The starting design is a 68-residue minibinder that lays its first and third helices against a YqcC-like domain-containing protein from an unclassified Alteromonas.

Target sequence: MSYIALSAALDVLAITMQKANLWPEQVPTKEALQSSEPFAIDTMPFESWLAFIFIPKMRMIVDEKMPIPPMNIAPAAEVYLHLTNEDSAGKGVVEQLQRIDAIAKQYQVSFKNSDGKYS

Starting design: MSEEELEDFFIKHSGPIIIIVKEGVEKGLSKKEIRRLVLEFAKRRGFDPEQEKFAMRIFERAWEKLSQ

The two are predicted to dock like this:
Amino acid sequence: MSYIALSAALDVLAITMQKANLWPEQVPTKEALQSSEPFAIDTMPFESWLAFIFIPKMRMIVDEKMPIPPMNIAPAAEVYLHLTNEDSAGKGVVEQLQRIDAIAKQYQVSFKNSDGKYS
Amino acid sequence: MSEEELEDFFIKHSGPIIIIVKEGVEKGLSKKEIRRLVLEFAKRRGFDPEQEKFAMRIFERAWEKLSQ
């Protein structure tokens, strides 16, 4: 089921970030989290955006059984994380985001096949 | 746009925009040429002016990181 797969992938993403020392040690300020700019990316590192905005948003979707949105976030990790050929831990984060993107794609296919189309 | 709509925009559209920039850099296209491709993408997706502004911010960041 898509929600079970998404929940597991989020857990692995968080663990992978922690093992790679990419999990932020400081919680962003309320102003950073509530930036008037559309991309909190301007006010915090991408790792912080993943930990404090993306992951909580996806967990809420799972917990409340909300529709899983279309997404393609893994390329952002390739751009916003500093990745080298020697940074296998950072590649693990990209791989988990690719898995999450794929789960969302599978959900979109499943939703379409269910004949539940309303606008 | 609400904060939720902006987050959803980034989650959905940042990837395709970044891929356009990455492929353009790999092909040796100029910044101006790649900007045009992102603007054409925005037009095809029907982005309103606020969405287009955010797409261009993603473009600038991707260009900065990928053209080094």
């Amino acid at each position: 089921m898509s929600y079970i797969a998404l929940s597991a992938a989020l857990d692995v993403l968080a663990i992978t970030m922690q093992k790679a020392n990419l999990w932020p040690e400081q919680v962003p300020t309320k102003e950073a989290l509530q930036s008037s700019e559309p991309f909190a990316i301007d006010t915090m590192p991408f790792e912080s955006w993943l930990a404090f905005i993306f992951i909580p948003k996806m967990r809420m979707i799972v917990d409340e059984k909300m529709p899983i949105p279309p997404m393609n976030i893994a390329p952002a990790a390739e751009v916003y994380l500093h990745l080298t050929n020697e940074d296998s831990a950072g590649k693990g984060v990209v791989e988990q985001l690719q898995r999450i993107d794929a789960i969302a794609k599978q959900y979109q296919v499943s939703f379409k096949n269910s004949d539940g189309k309303y606008s | 746009m609400s904060e939720e709509e902006l987050e959803d925009f980034f989650i959905k559209h940042s990837g395709p925009i970044i891929i356009i920039v990455k492929e353009g850099v790999e092909k040796g296209l100029s910044k101006k040429e790649i900007r045009r491709l992102v603007l054409e993408f925005a037009k095809r997706r029907g982005f309103d002016p606020e969405q287009e502004k955010f797409a261009m911010r993603i473009f600038e960041r991707a260009w900065e990181k990928l053209s080094q």

All structures and effects described here are model predictions, untested by experiment.

Helix 1 provides most of the interface. Binder I11 sits among target W49, F54, K57 and M71, while binder F10 meets target I41, F46, W49, A76 and Y80. Salt bridges join binder E7 and D8 to target K57, and binder K22 to target E78. Helix 3 reaches from the target's F39 loop to its V79 and Y80. Each mutant is made from, and compared with, the best design so far, called the incumbent.

Mutant 1 combines I11F, G15A and K22A in helix 1. Besides the packing of I11, both I11 and G15 form backbone hydrogen bonds with target N72, and K22 pairs with target E78. The combination is predicted to be strongly deleterious. No reliable bound arrangement emerges. Added bulk close to the target and the loss of a charge pair are plausible causes, but their effects cannot be separated.

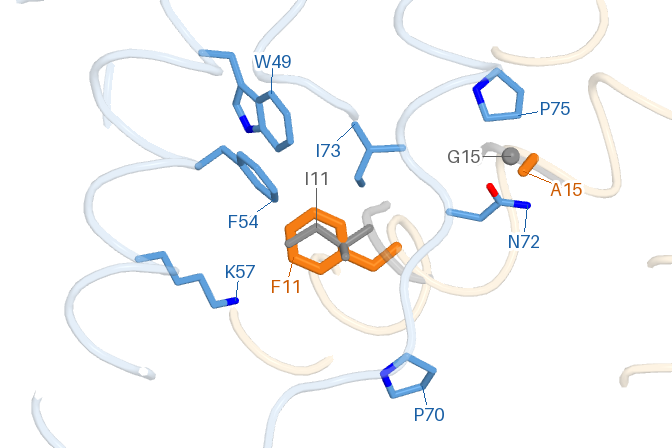
I11F and G15A near target W49, F54 and N72, with old side chains in gray, new ones in orange and target residues in blue. Dashes in these pictures mark polar contacts in a single prediction; some don't hold up in repeat predictions, and the text doesn't count them.

Mutant 2 carries F54Y, adding a hydroxyl to a helix 3 ring that rests on target F39. This mutation is predicted to be strongly beneficial, and the mutant becomes the incumbent. The tyrosine only grazes target S36, but the binder shifts. Its L6 now meets target S36, its F10 trades target I41 and W49 for E37 and P38, and its E7 leaves target I53. The benefit probably comes from this reseating along the loop, since the tyrosine itself touches so little.

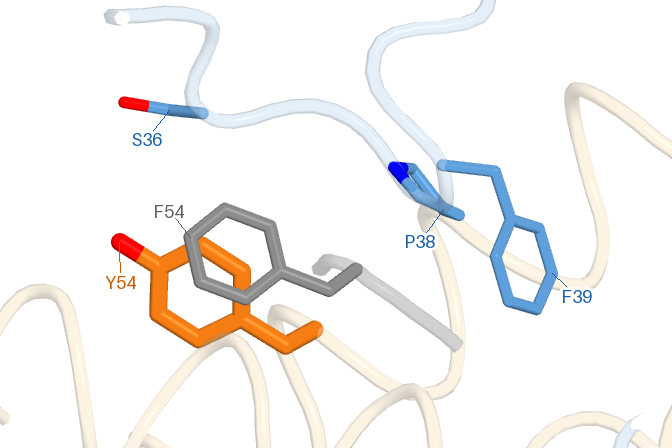
F54Y beside target S36, P38 and F39.

Mutant 3 introduces L6F, S14R and A62I. In the incumbent, L6 touches target S36, S14 lies against target F39, and the backbone of A62 hydrogen-bonds to target Y80. The predicted effect is strongly deleterious, and the binder cannot be placed with confidence. Serine and alanine fit where the chains approach closely, so their larger replacements may hold the surfaces apart.

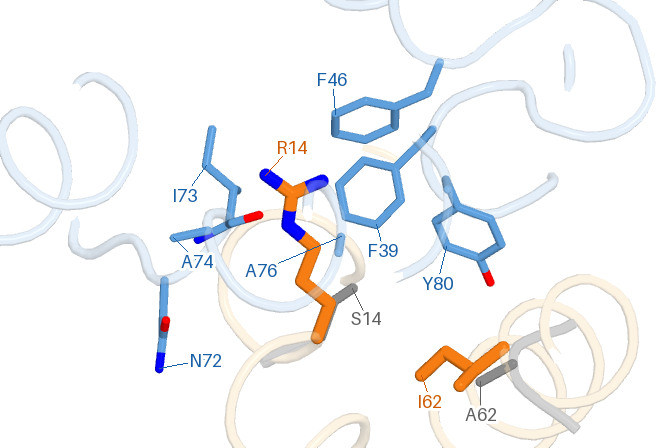
S14R and A62I, laid onto the incumbent's pose, near target F39, A76 and Y80.

In mutant 4, L6F accompanies I19M and K65Y. The original residues contact target S36, target P75, and target V79 and Y80, respectively. Together the mutations are predicted to be strongly deleterious. In a shifted pose, F6 reaches target P38 and I41, M19 keeps target P75, and Y65 meets target V79 and H82. Binder F10 and S14 give up their contacts with target E37, P38 and F39, which may cost more than the new packing returns.

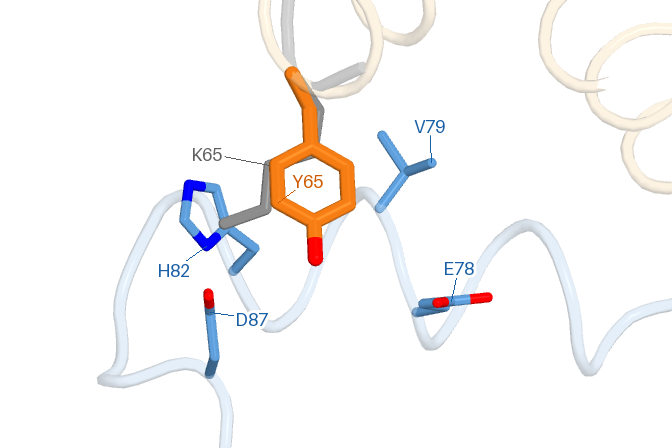
K65Y near target V79 and H82, with the old binder laid onto the new pose.

Mutant 5 has F10D alone, replacing the helix 1 ring that lies on target E37 and P38 with a short carboxylate. It is predicted to be deleterious. The binder adopts a different pose, in which D10 has no lasting target contact. In this background, lost ring packing or repulsion from target E37 could be responsible.

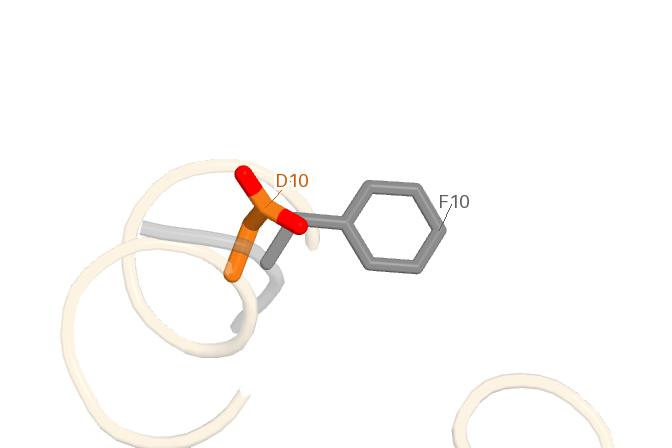
F10D, with the old binder laid onto the new pose and no target residue near enough to draw.

Mutant 6 combines E4Q in helix 1 with I58V and R61Y in helix 3. E4 brushes target K57, I58 rests on target P38, and R61 lies against target E37 and I41, forming a salt bridge with the former. The set is predicted to be beneficial, and all three mutations join F54Y in the incumbent. Q4 and V58 keep their predecessors' contacts, while Y61 hydrogen-bonds to target E37 and covers target E37, P38 and I41. Binder R57 loses its contact with target P38. A ring with a polar tip plausibly suits this partly acidic, partly nonpolar loop, although no mutant isolates its contribution.

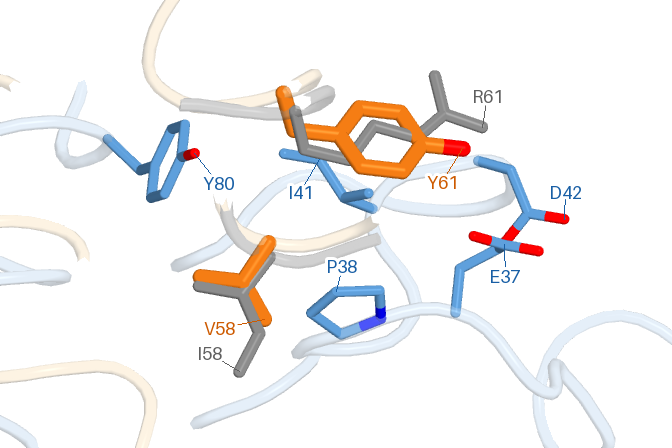
R61Y and I58V with target E37, P38 and I41.

Mutant 7 makes F10Y, G15V and K22Y. F10 lies on target E37 and P38, G15 lightly touches target N72 and P75, and K22 pairs with target E78. These mutations are predicted to be strongly deleterious, leaving no dependable pose. A branched valine may not fit where glycine lets the helix approach the target, and tyrosine cannot replace the lysine's charge.

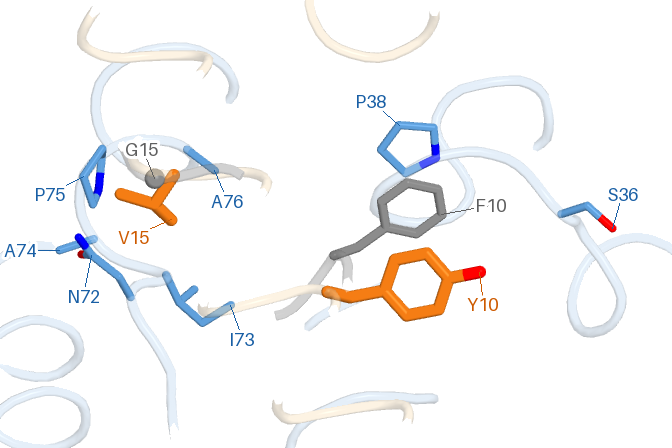
G15V and F10Y, laid onto the incumbent's pose, near target P38, N72 and P75.

Mutant 8 carries E7Y, I11V and R57H. Binder E7 and R57 form salt bridges with target K57 and E37, respectively, and I11 nestles among target W49, K57, M71 and I73. The prediction is strongly deleterious, and the binding geometry is uncertain. Giving up charge pairs on both helices while shortening a well-packed side chain probably removes too much support at once.

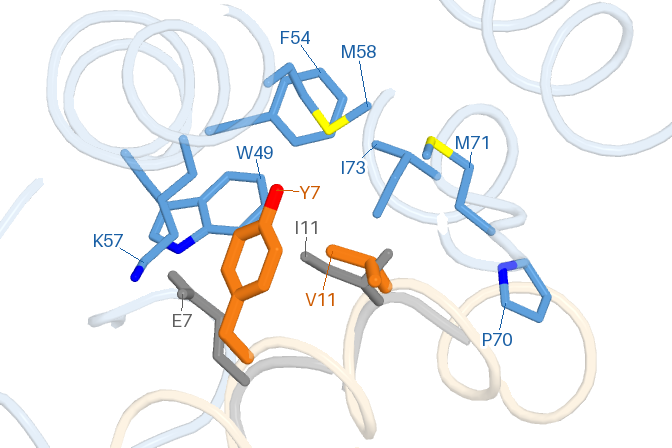
I11V and E7Y near target W49, K57, M71 and I73.

Mutant 9 places aromatic residues along helix 1 through D8F, I11H and K12Y. D8 pairs with target K57, I11 occupies the pocket by target W49 and M71, and K12 leans on target P70. This trio is predicted to be strongly deleterious. With no trustworthy pose, the cause can only be inferred: histidine is a polar substitute for isoleucine, and phenylalanine cannot form the aspartate's salt bridge.

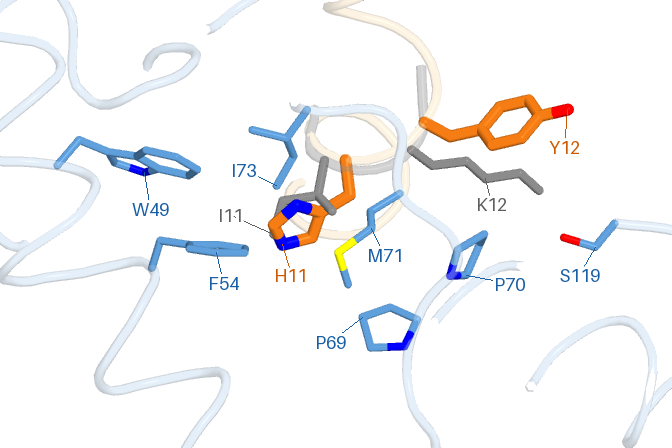
I11H and K12Y near target W49, P70 and M71.

Mutant 10 combines G15E, K22W and Y54R. G15 skims target N72 and P75, K22 bridges to target E78, and Y54 just reaches target S36. The result is predicted to be strongly deleterious, with no well-defined complex. Like mutants 1 and 7, it both adds a side chain at binder position 15 and removes the charge at 22. Either could be the shared cause, and the loss of Y54 may add to it.

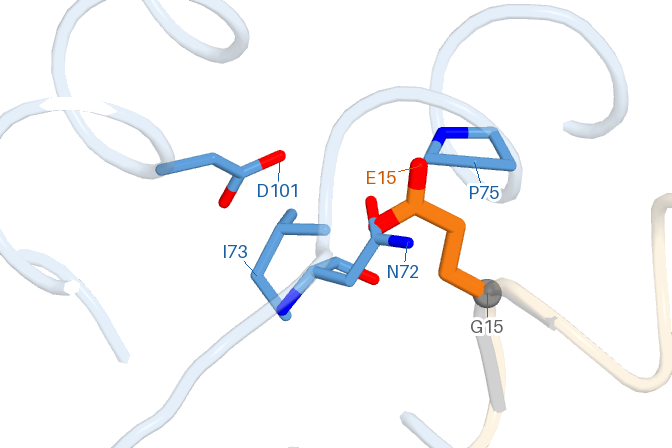
G15E, laid onto the incumbent's pose, near target N72, P75 and D101.

Mutant 11 contains only P16S, at a helix 1 proline that sits against target N72. The mutation is predicted to be strongly deleterious. Serine retains just a glancing contact with that asparagine. So small a change in contacts hardly explains the size of the effect; proline may also shape the helix in a way that fits the target.

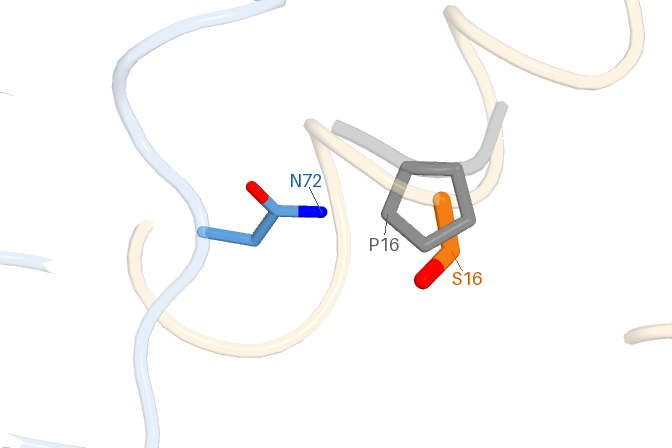
P16S beside target N72.

Mutant 12 makes the single mutation I11D. The isoleucine contacts target W49, K57, M71 and I73, and its backbone hydrogen-bonds to that of target N72. Aspartate here is predicted to be strongly deleterious. The binder moves to a different pose, with D11 only brushing target N72. The likely reason is that a charged group is costly to bury in a largely hydrophobic pocket.

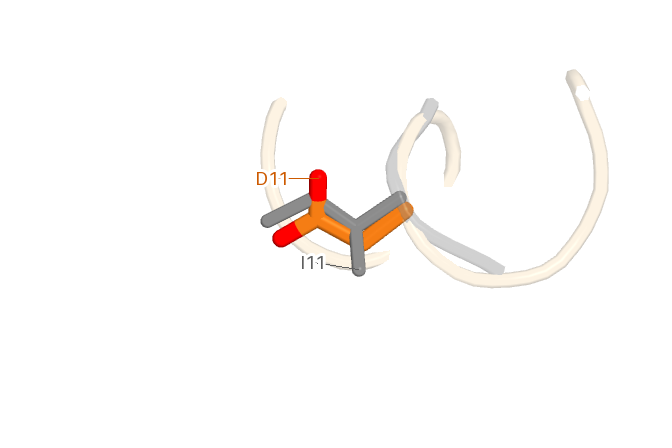
I11D, with the old binder laid onto the new pose and no target residue within drawing range.

Mutant 13 has L66S, near the end of helix 3, where leucine rests on target V79. A strongly deleterious effect is predicted, and the binder has no clear placement. Serine is probably too small and polar to cover the valine, though the leucine might also support the binder's own fold.

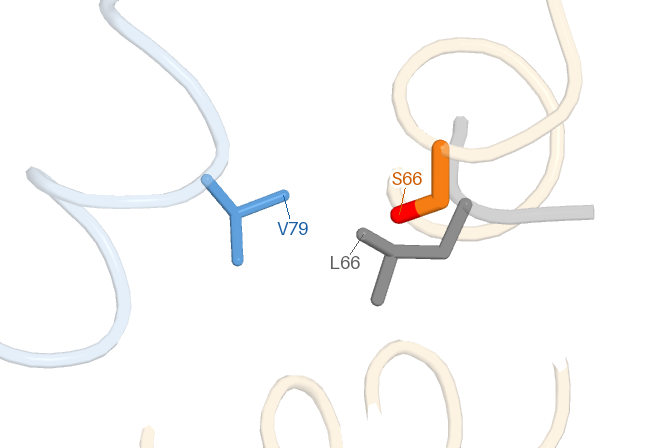
L66S beside target V79.

Mutant 14 trims helix 1 with F10L, P16A and I19T. F10 contacts target E37 and P38, P16 contacts target N72, and I19 contacts target P75. The combination is predicted to be deleterious. L10 settles on target P38 and F39, but A16 and T19 scarcely reach their partners. Binder I11 loses target W49 and I73 while gaining target F54. Looser packing along the helix may outweigh the contacts gained.

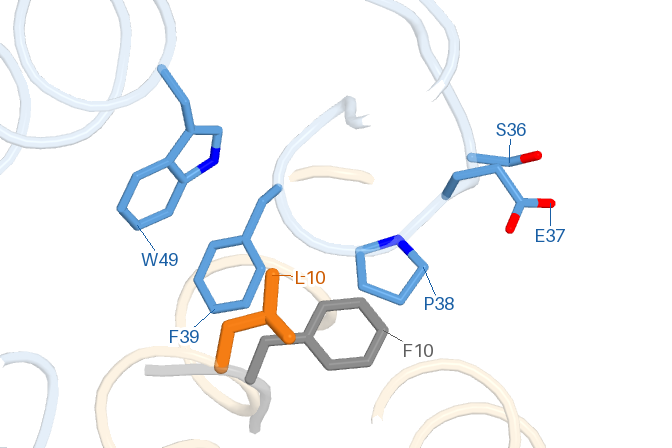
F10L near target E37, P38 and F39.

Mutant 15 carries E3L, near the start of helix 1, where glutamate has no consistent target partner. The mutation is predicted to be neutral, so the incumbent stays. L3 picks up target Q34 and binder R57 regains target P38, while binder E7 loses its packing against target K57. These changes may offset each other, or a contact at the rim may simply be worth little.

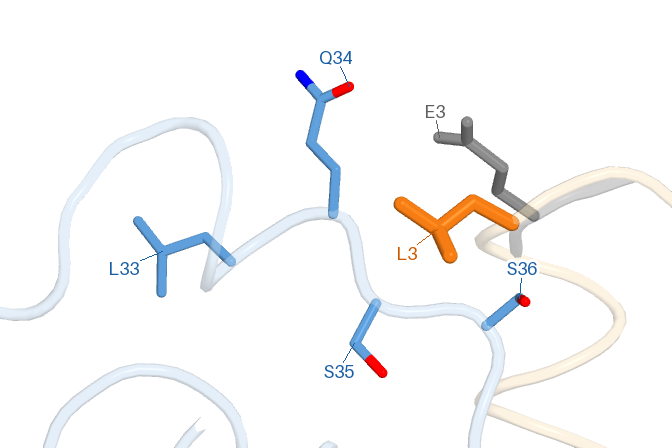
E3L near target L33, Q34, S35 and S36.

Mutant 16 enlarges side chains on both helices with F10W, V58F and A62F. F10 touches target E37 and P38, V58 shares that proline, and the A62 backbone bonds to target Y80. The mutations are predicted to be strongly deleterious, and no convincing pose is found. Crowding is a reasonable inference, consistent with mutant 3, which also enlarges binder A62.

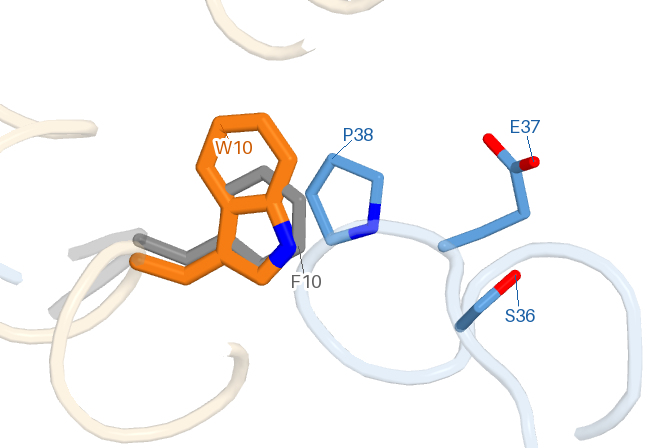
F10W beside target S36, E37 and P38.

Mutant 17 combines F10D, I19T and Q51E. F10 lies on target E37 and P38, I19 lies on target P75, and Q51 in helix 3 makes no regular target contact. This set is predicted to be neutral and is not carried forward. D10 contacts target P38 and F39 and hydrogen-bonds to the F39 backbone. T19 grazes target P75, E51 remains unengaged, and binder I11 exchanges target W49 for F54. The hydrogen bond may compensate for the missing ring. Both the background and the accompanying mutations differ from mutant 5, so the effect of F10D appears to depend on context.

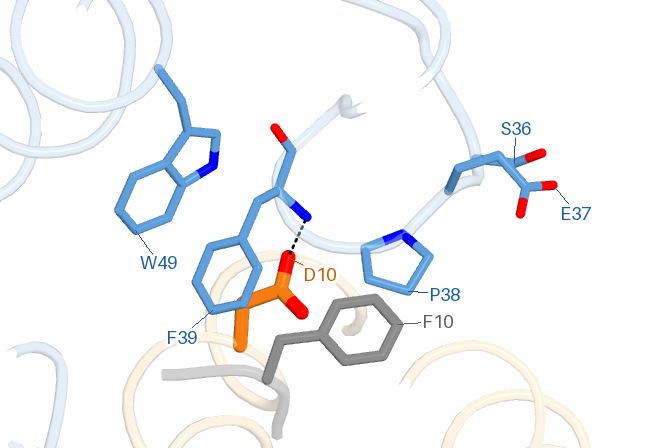
F10D near target E37, P38 and F39.

Mutant 18 makes D8E, lengthening by one methylene a helix 1 side chain that forms a salt bridge with target K57. Although the charge is preserved, the mutation is predicted to be strongly deleterious. E8 finds no stable partner, and binder E7 and I11 also stop packing against target K57. The shorter aspartate may hold that lysine where its other partners can reach it.

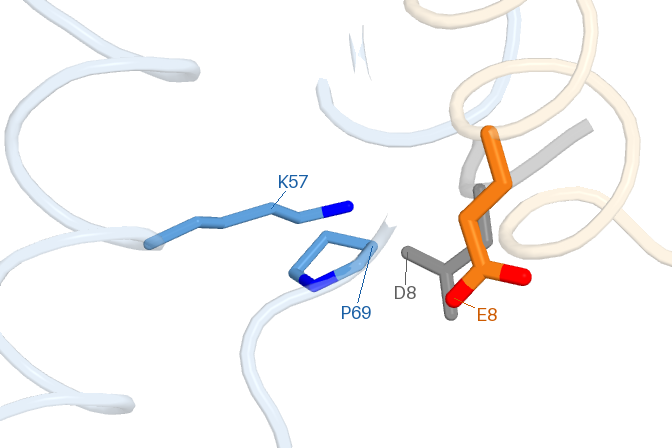
D8E with target K57 and P69.

The best design overall is mutant 6, which carries E4Q, F54Y, I58V and R61Y. Relative to the starting design, these mutations are together predicted to be strongly beneficial, and the interface is modelled with confidence.

Final design: MSEQELEDFFIKHSGPIIIIVKEGVEKGLSKKEIRRLVLEFAKRRGFDPEQEKYAMRVFEYAWEKLSQ

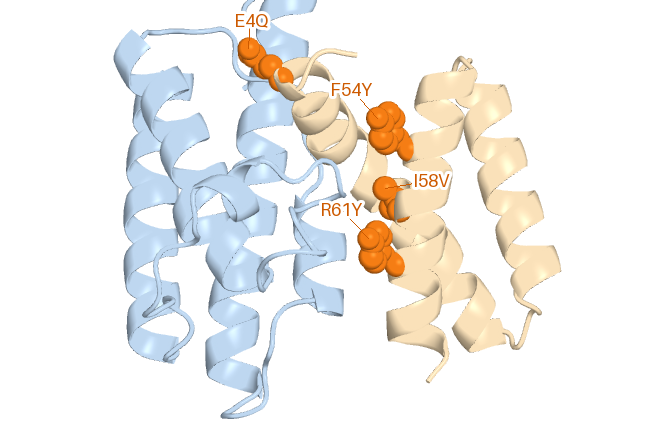
The final complex, with the target in pale blue, the binder in pale orange and the side chains that differ from the start as orange spheres.

On helix 1, the predictions favor a hydrophobic isoleucine at position 11 for the pocket formed by target W49, K57, M71 and I73. Acidic residues at binder positions 7 and 8 engage target K57, with aspartate preferred over glutamate at 8, and proline is favored at 16 against target N72. Binder I18 and I19 cover target P75, and binder K22 pairs with target E78. Keeping that lysine, and small residues at binder positions 14, 15 and 62, looks prudent, though the evidence comes only from combined mutations.

On helix 3, the predictions favor tyrosine over phenylalanine at 54, and a nonpolar residue such as leucine at 66 against target V79. Binder Y61 and V58, adopted together with Q4, suit the target loop from E37 to I41. Binder position 10 faces the same loop and accepts phenylalanine or, in one context, aspartate. The predictions argue against burying a charge at binder position 11, adding bulk where the chains lie close, and trading salt bridges for aromatic rings.